# Designing a minibinder against a plant MIF homolog

The target was a flowering-plant homolog of macrophage migration inhibitory factor (MIF).

Target sequence: MPCLNVSTNVNLEGVDTSAILAEASKSVADIIGKPEAYVMVVLKGSVPMAFGGTQEPAAYGELVSIGGLNPNVNKKLSAGIASILESKLSVPKSRFYLKFNDSKGSDFGWNGSTF

The site lay mostly on loops, combining hydrophobic side chains (Met1, Pro35, Tyr38, Ile66, Trp110, Phe115) with polar ones (Asp30, Lys34, Asn111). A helical binder of 94 residues met it with its first two helices.

Starting binder: GLTAAEAAALFKQAREDLESYMEYYERRLRAAGATSSEQARFVRLAFGFFDVLQEMKLHNGPRVSERAVERLRRRARRRMQEYLDEVAELRRRQ

A model of the two together, with the target as the first chain:
């Protein structure tokens, strides 16, 4: 049930977004220890964004999961996803925020119901 | 004890086994007429076992007992089968 949603001001035109999505999906699954079949990754580009008063490359992400999040896992997710965004989109790690949200099953819809 | 490489392989294989069980029982539940709510509840049940396996990996690492991982794998399959039986019984009453 993990869902990673990332917004960036970087223009994704000409970027191999399929590679980014695949790499992020695998990293989330491996680090959290959940089947990749239930991992979702959303990537939005060209979003108006300022960080530290500038519009230089930056990103904001949220990762929601029903369980599997703790301080140690969160640090690994932060590092892994930041590394992907830096190498693929040239977003510095210092200009990327990632928020972790633990969800109840009843607050997470799937298959026409909730978990 | 296990080397780091042996422990990694053990956890990888166990995770693959749980994924295979999950795929199998998801198909069996759909065939048995499981509702959307029952299917979602099964996924949560299955994820509970992935969580336990991940805790073993993070907490014990190479010191993990092969027997403990095997017991978890067997318990997961048994509980998934029990859930399938419960759903099938409910459909028989309807």
């Amino acid at each position: 049930m993990p869902c990673l949603n990332v917004s960036t001001n970087v223009n994704l035109e000409g970027v191999d977004t399929s590679a980014i999505l695949a790499e992020a999906s695998k990293s989330v699954a491996d680090i959290i220890g959940k089947p990749e079949a239930y991992v979702m990754v959303v990537l939005k580009g060209s979003v108006p964004m300022a960080f530290g008063g500038t519009q230089e490359p930056a990103a904001y992400g949220e990762l929601v999961s029903i369980g599997g999040l703790n301080p140690n896992v969160n640090k690994k997710l932060s590092a892994g996803i930041a590394s992907i965004l830096e190498s693929k989109l040239s977003v510095p790690k210092s200009r990327f925020y990632l928020k972790f949200n633990d969800s109840k099953g009843s607050d997470f819809g799937w298959n026409g119901s909730t978990f | 004890g296990l080397t780091a490489a042996e422990a990694a392989a053990l956890f990888k294989q166990a995770r693959e086994d749980l994924e295979s069980y999950m795929e199998y029982y998801e198909r069996r539940l759909r065939a048995a007429g499981a509702t959307s709510s029952e299917q979602a509840r099964f996924v949560r049940l299955a994820f509970g076992f992935f969580d336990v396996l991940q805790e073993m990996k993070l907490h014990n690492g190479p010191r993990v007992s092969e027997r403990a991982v095997e017991r978890l794998r067997r318990r997961a399959r048994r509980r998934m089968q029990e859930y399938l039986d419960e759903v099938a019984e409910l459909r028989r009453r309807q």

All structures and outcomes here were computed, and none was tested experimentally. Each mutant was built from, and compared with, the best design so far, called the reference. Replacements always refer to the binder.

## 1. V43I and R44Y

Here V43I and R44Y were examined, and predicted binding was essentially unaffected. Ile43, like valine, lay against the target's Tyr38, Trp110 and Phe115, but lost Met1. Tyr44 kept target Phe115 and traded Met1 for Ile66. Similar hydrophobic coverage may explain the tie, and the reference stayed.

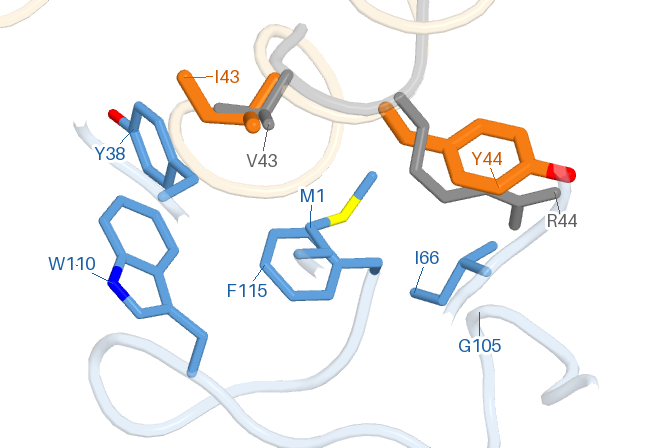
V43I and R44Y near target Met1, Tyr38, Ile66, Trp110 and Phe115, with old side chains gray, new ones orange and target residues blue. Only one of the repeated predictions is pictured each time, with dashes for its possible hydrogen bonds; the discussion ignores those that don't recur across predictions.

## 2. E19M and R44K

E19M and R44K, when placed in the reference, shifted predicted binding unfavorably. Glu19 had rested against target Pro35, whereas Met19 found no lasting partner. Lys44 only grazed target Met1, Gly105 and Phe115, and binder Glu26 stopped leaning on target Tyr38. Thinner packing probably cost the pair its place.

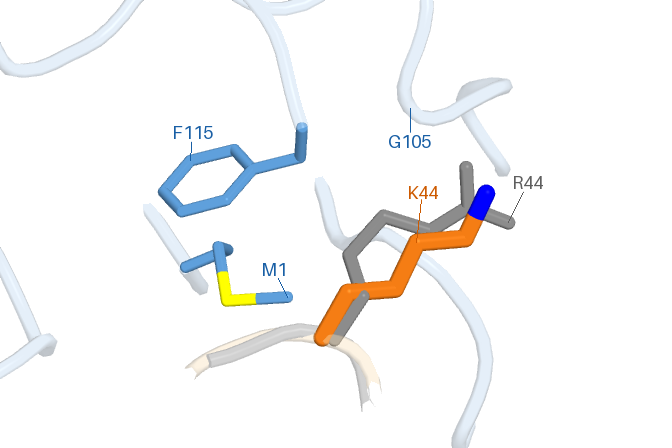
R44K beside target Met1, Gly105 and Phe115.

## 3. S36E and F50Y

The mutant carrying S36E and F50Y was predicted to bind more loosely than the reference. Glu36 touched target Asn111 but lacked serine's hydrogen bond to its backbone, a plausible cost. Tyr50 still met target Pro35, while binder Glu19 lost that contact. Neither replacement was kept.

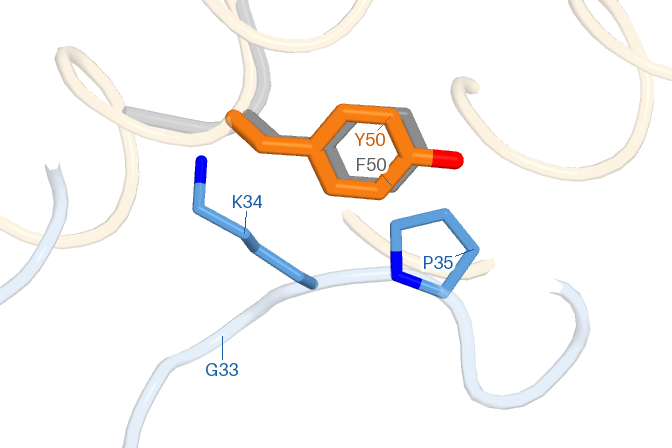
F50Y beside target Gly33, Lys34 and Pro35.

## 4. E26W and R44W

With E26W and R44W, the binder ranked below the reference in predicted binding. Trp26 reached target Trp110 but gave up glutamate's hydrogen bond and packing with Tyr38. Trp44 exchanged target Met1 and Phe115 for Ile66. The large rings apparently offered less than they displaced, and both were dropped.

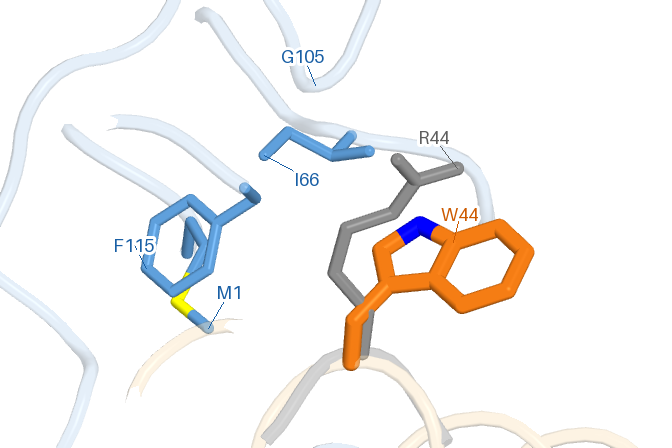
R44W among target Met1, Ile66, Gly105 and Phe115.

## 5. V43L, F50Q and D51E

V43L, F50Q and D51E together sharply reduced predicted binding and were discarded. The original residues had supplied hydrophobic contacts at positions 43 and 50 and a salt bridge from Asp51 to target Lys34. The mutant could not be placed reliably on the target, so what each replacement did remained unknown.

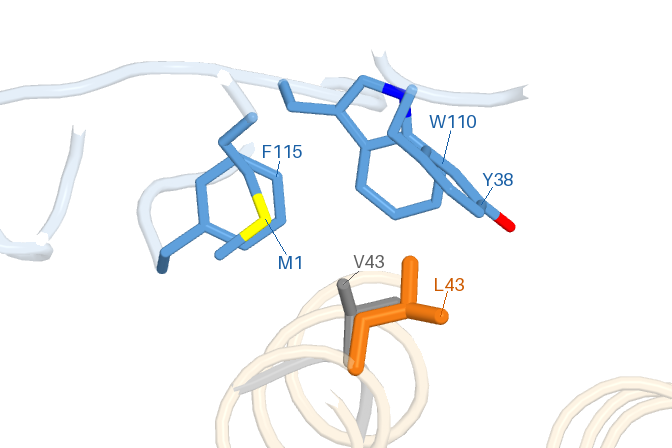
V43L with target Met1, Tyr38, Trp110 and Phe115.

## 6. R15A and E26W

R15A with E26W was a predicted setback. Alanine, short and uncharged, could not maintain Arg15's salt bridge to target Asp30. Trp26 merely brushed target Trp110, and the hydrogen bond to Tyr38 was again missing. Either polar loss could have mattered, and the reference stood.

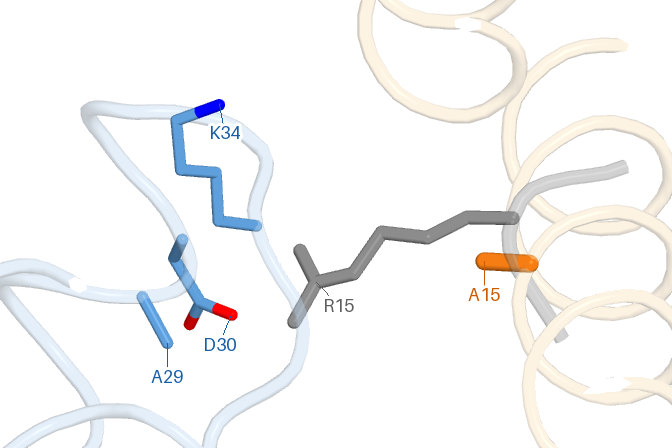
R15A near target Ala29, Asp30 and Lys34.

## 7. R15Q and A40V

Here R15Q and A40V were examined, and modelled binding was diminished. Neutral Gln15 lost the salt bridge to target Asp30 and only skimmed Gly33 and Lys34. Val40 retained alanine's partners, target Trp110 and Phe115, but binder Arg44 lost target Met1. Lost charge or added bulk may have been responsible, and neither replacement stayed.

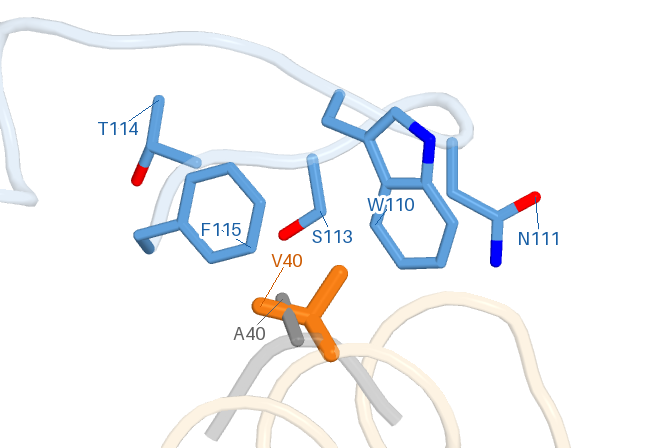
A40V beside target Trp110, Asn111 and Phe115.

## 8. E19I and R44M

E19I and R44M, when placed in the reference, shifted predicted binding favorably. Met44 kept target Met1 and Phe115 and added Ile66, suggesting that a flexible, uncharged chain suited this hydrophobic patch. Ile19 touched target Pro35 only lightly, and binder Ser36 gained packing against target Asn111. The replacements' separate effects were unresolved, and both entered the new reference.

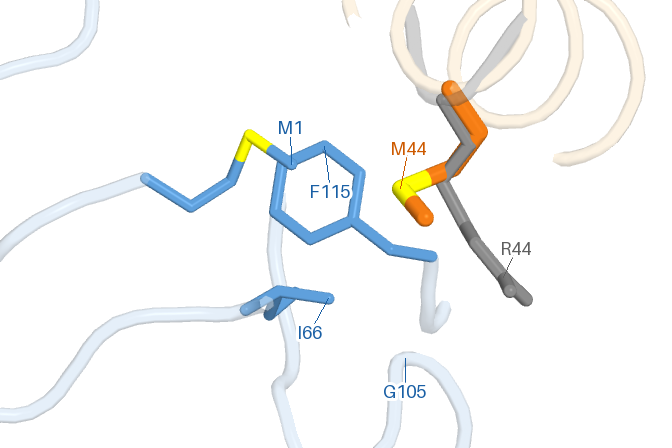
R44M among target Met1, Ile66, Gly105 and Phe115.

## 9. A40V and Q54I

The A40V and Q54I mutant was predicted to bind far more loosely and was rejected. Ile54 lay against target Gly33 and Lys34 but could not replace glutamine's hydrogen bond to the Ile31 backbone. Val40 kept its partners, yet binder Ser36 and Val43 lost packing with target Asn111 and Phe115, respectively. As in mutant 7, valine may have crowded its neighbors.

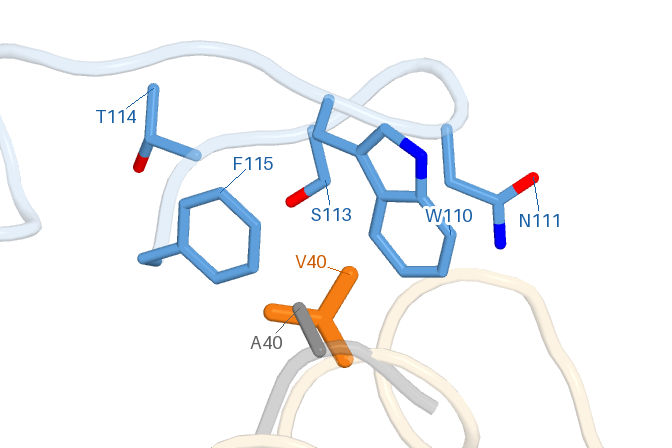
A40V against target Trp110 and Phe115, with Asn111 nearby.

## 10. R15K and L58Y

With R15K and L58Y, the binder ranked above the reference in predicted binding. Lys15 preserved arginine's salt bridge to target Asp30 and hydrogen bond to the Lys34 backbone, adding another to the Ala29 backbone. Leu58 had scarcely reached target Lys76, whereas the longer Tyr58 settled against Asn72. Either gain could have helped, and both replacements were carried forward.

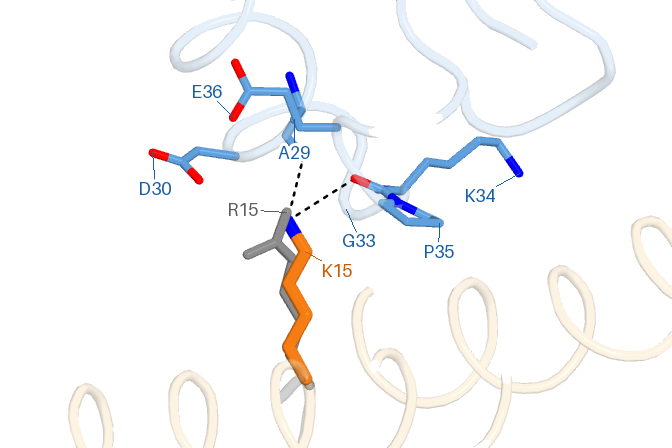
R15K beside target Ala29, Asp30 and Lys34.

## 11. M22F and V43Y

What M22F and V43Y did was greatly reduce predicted binding, so both were dropped. Phe22 still met target Tyr38, and Tyr43 still met Tyr38, Trp110 and Phe115. Farther away, binder Lys15 lost its bond to target Ala29, while binder Gln54 left target Gly33 and switched its backbone bond from Ile31 to Gly68. The bulkier rings may have shifted the binder's seating.

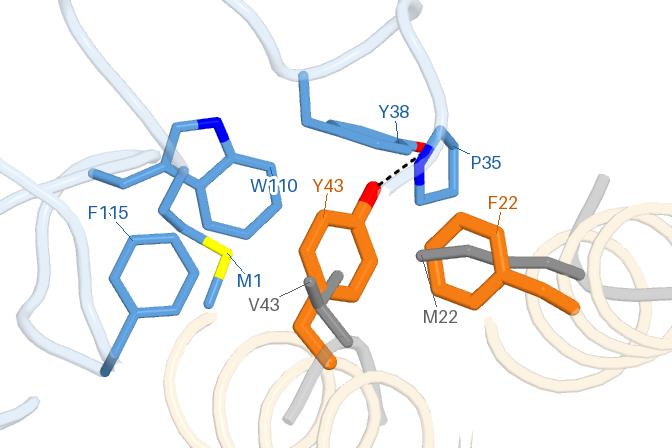
V43Y and M22F among target Pro35, Tyr38, Trp110 and Phe115.

## 12. I19R and V43A

I19R with V43A was a setback in the predictions. Arg19 let go of target Pro35, and the smaller Ala43 no longer reached target Trp110. Binder Met22 gained target Pro35, and binder Phe47 traded target Lys34 for Phe115. These adjustments apparently failed to compensate, and the reference was retained.

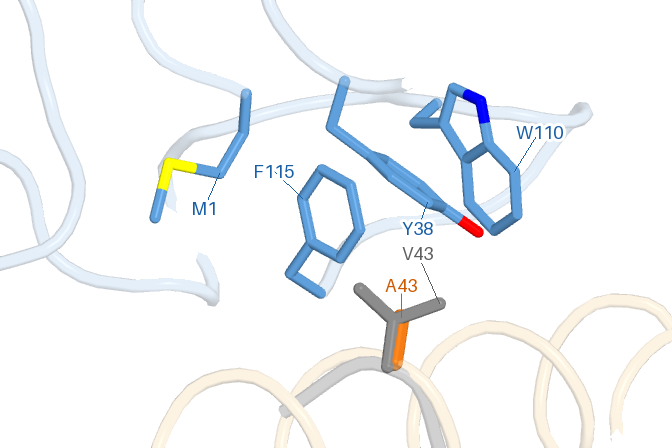
V43A with target Met1, Tyr38, Trp110 and Phe115.

## 13. Y21V, S37A and R91L

Here Y21V, S37A and R91L were examined, and predicted binding was enhanced. Positions 21 and 91 had no persistent target contact before or after, and position 37 still just grazed target Ser113. Binder Gln54 exchanged its earlier contacts for hydrogen bonds to the backbones of target Ile32 and Gly68. The contacts did not clearly explain the gain, but all three replacements joined the reference.

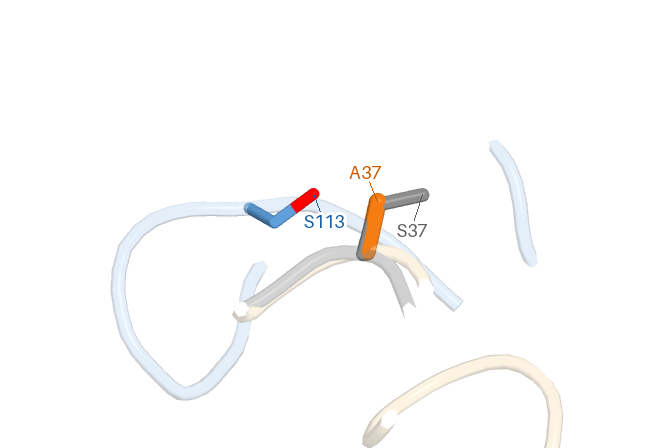
S37A beside target Ser113.

## 14. E26R and F50L

E26R and F50L, when placed in the reference, shifted predicted binding strongly for the worse. Arg26 reversed the charge and lost the hydrogen bond to target Tyr38, while Leu50 still touched target Pro35. Binder Met44 regained target Met1, but binder Lys15 and Gln54 lost their bonds to target Ala29 and Gly68, respectively. The depleted hydrogen bonding probably contributed, and the pair was discarded.

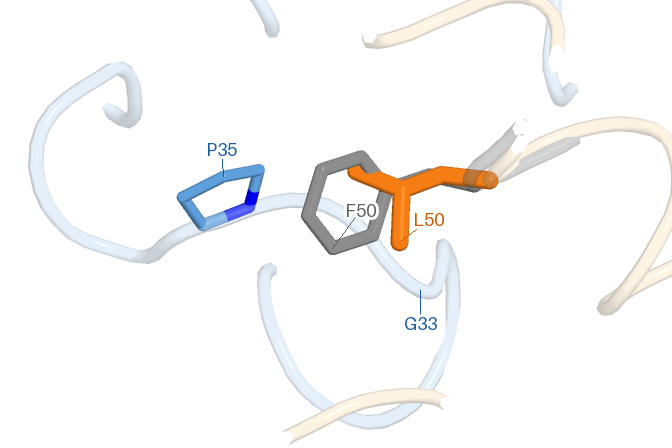
F50L beside target Gly33 and Pro35.

## 15. M44K and F50Y

The M44K and F50Y mutant was predicted to bind much more loosely and was not kept. Met44 had covered target Ile66 and Phe115, and Phe50 had covered Pro35. No trustworthy binding arrangement emerged, although adding a charge and a hydroxyl at hydrophobic contacts was a plausible cause.

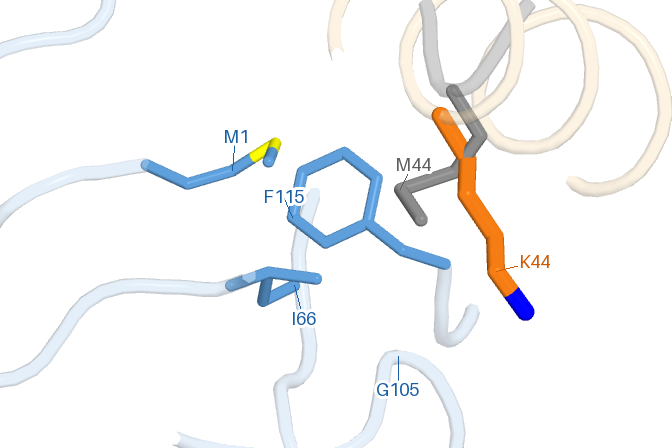
M44K near target Met1, Ile66, Gly105 and Phe115.

## 16. K15A, S36A and F47L

With K15A, S36A and F47L, the binder ranked far below the reference in predicted binding. The replacements removed the groups that bonded to target Ala29, Asp30, Lys34 and Asn111, along with the ring spanning target Met1, Lys34, Pro35 and Tyr38. The mutant's placement was too uncertain to apportion the loss, and the reference stayed.

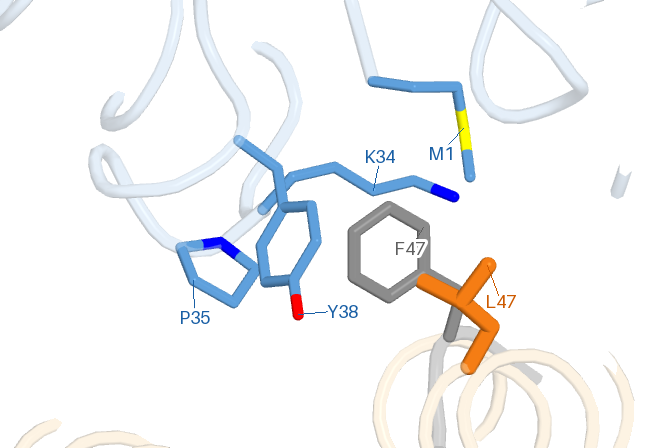
F47L, with the mutant laid onto the earlier design's pose, near target Met1, Lys34, Pro35 and Tyr38.

## What the target wanted from a binder

The best design was mutant 13, carrying R15K, E19I, Y21V, S37A, R44M, L58Y and R91L. Its interface was modelled with confidence, and its predicted binding far surpassed the starting design's.

Final binder: GLTAAEAAALFKQAKEDLISVMEYYERRLRAAGATSAEQARFVMLAFGFFDVLQEMKYHNGPRVSERAVERLRRRARRRMQEYLDEVAELLRRQ

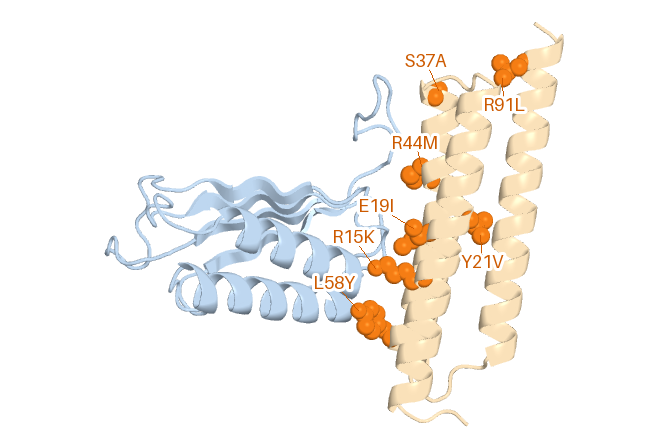
The final complex, with the target pale blue, the binder pale orange and side chains that differ from the start as orange spheres.

Because replacements came in groups, the preference at each position remained an inference. The predictions favored a closely fitted hydrophobic center. Against target Tyr38, Trp110 and Phe115, binder position 43 suited valine or isoleucine, with a small alanine at 40 beside the latter two rings. Flexible Met44 covered target Ile66 and Phe115, and Met22 met target Tyr38. Binder Ile19, Phe47 and Phe50 surrounded target Pro35.

Around that center, the predictions favored a positive charge at binder position 15 for target Asp30, and acidic Glu26 and Asp51 for target Tyr38 and Lys34. Binder Ser36 and Gln39 hydrogen-bonded to target Asn111, and Gln54 to the target backbone. Binder Tyr58 ended up bonded to the backbone of target Ile31 and resting against Val73 and Lys76.

The predictions disfavored mutants that stripped away these polar links, enlarged Ala40, put lysine or tryptophan at 44, put alanine, leucine or tyrosine at 43, or replaced either Phe47 or Phe50.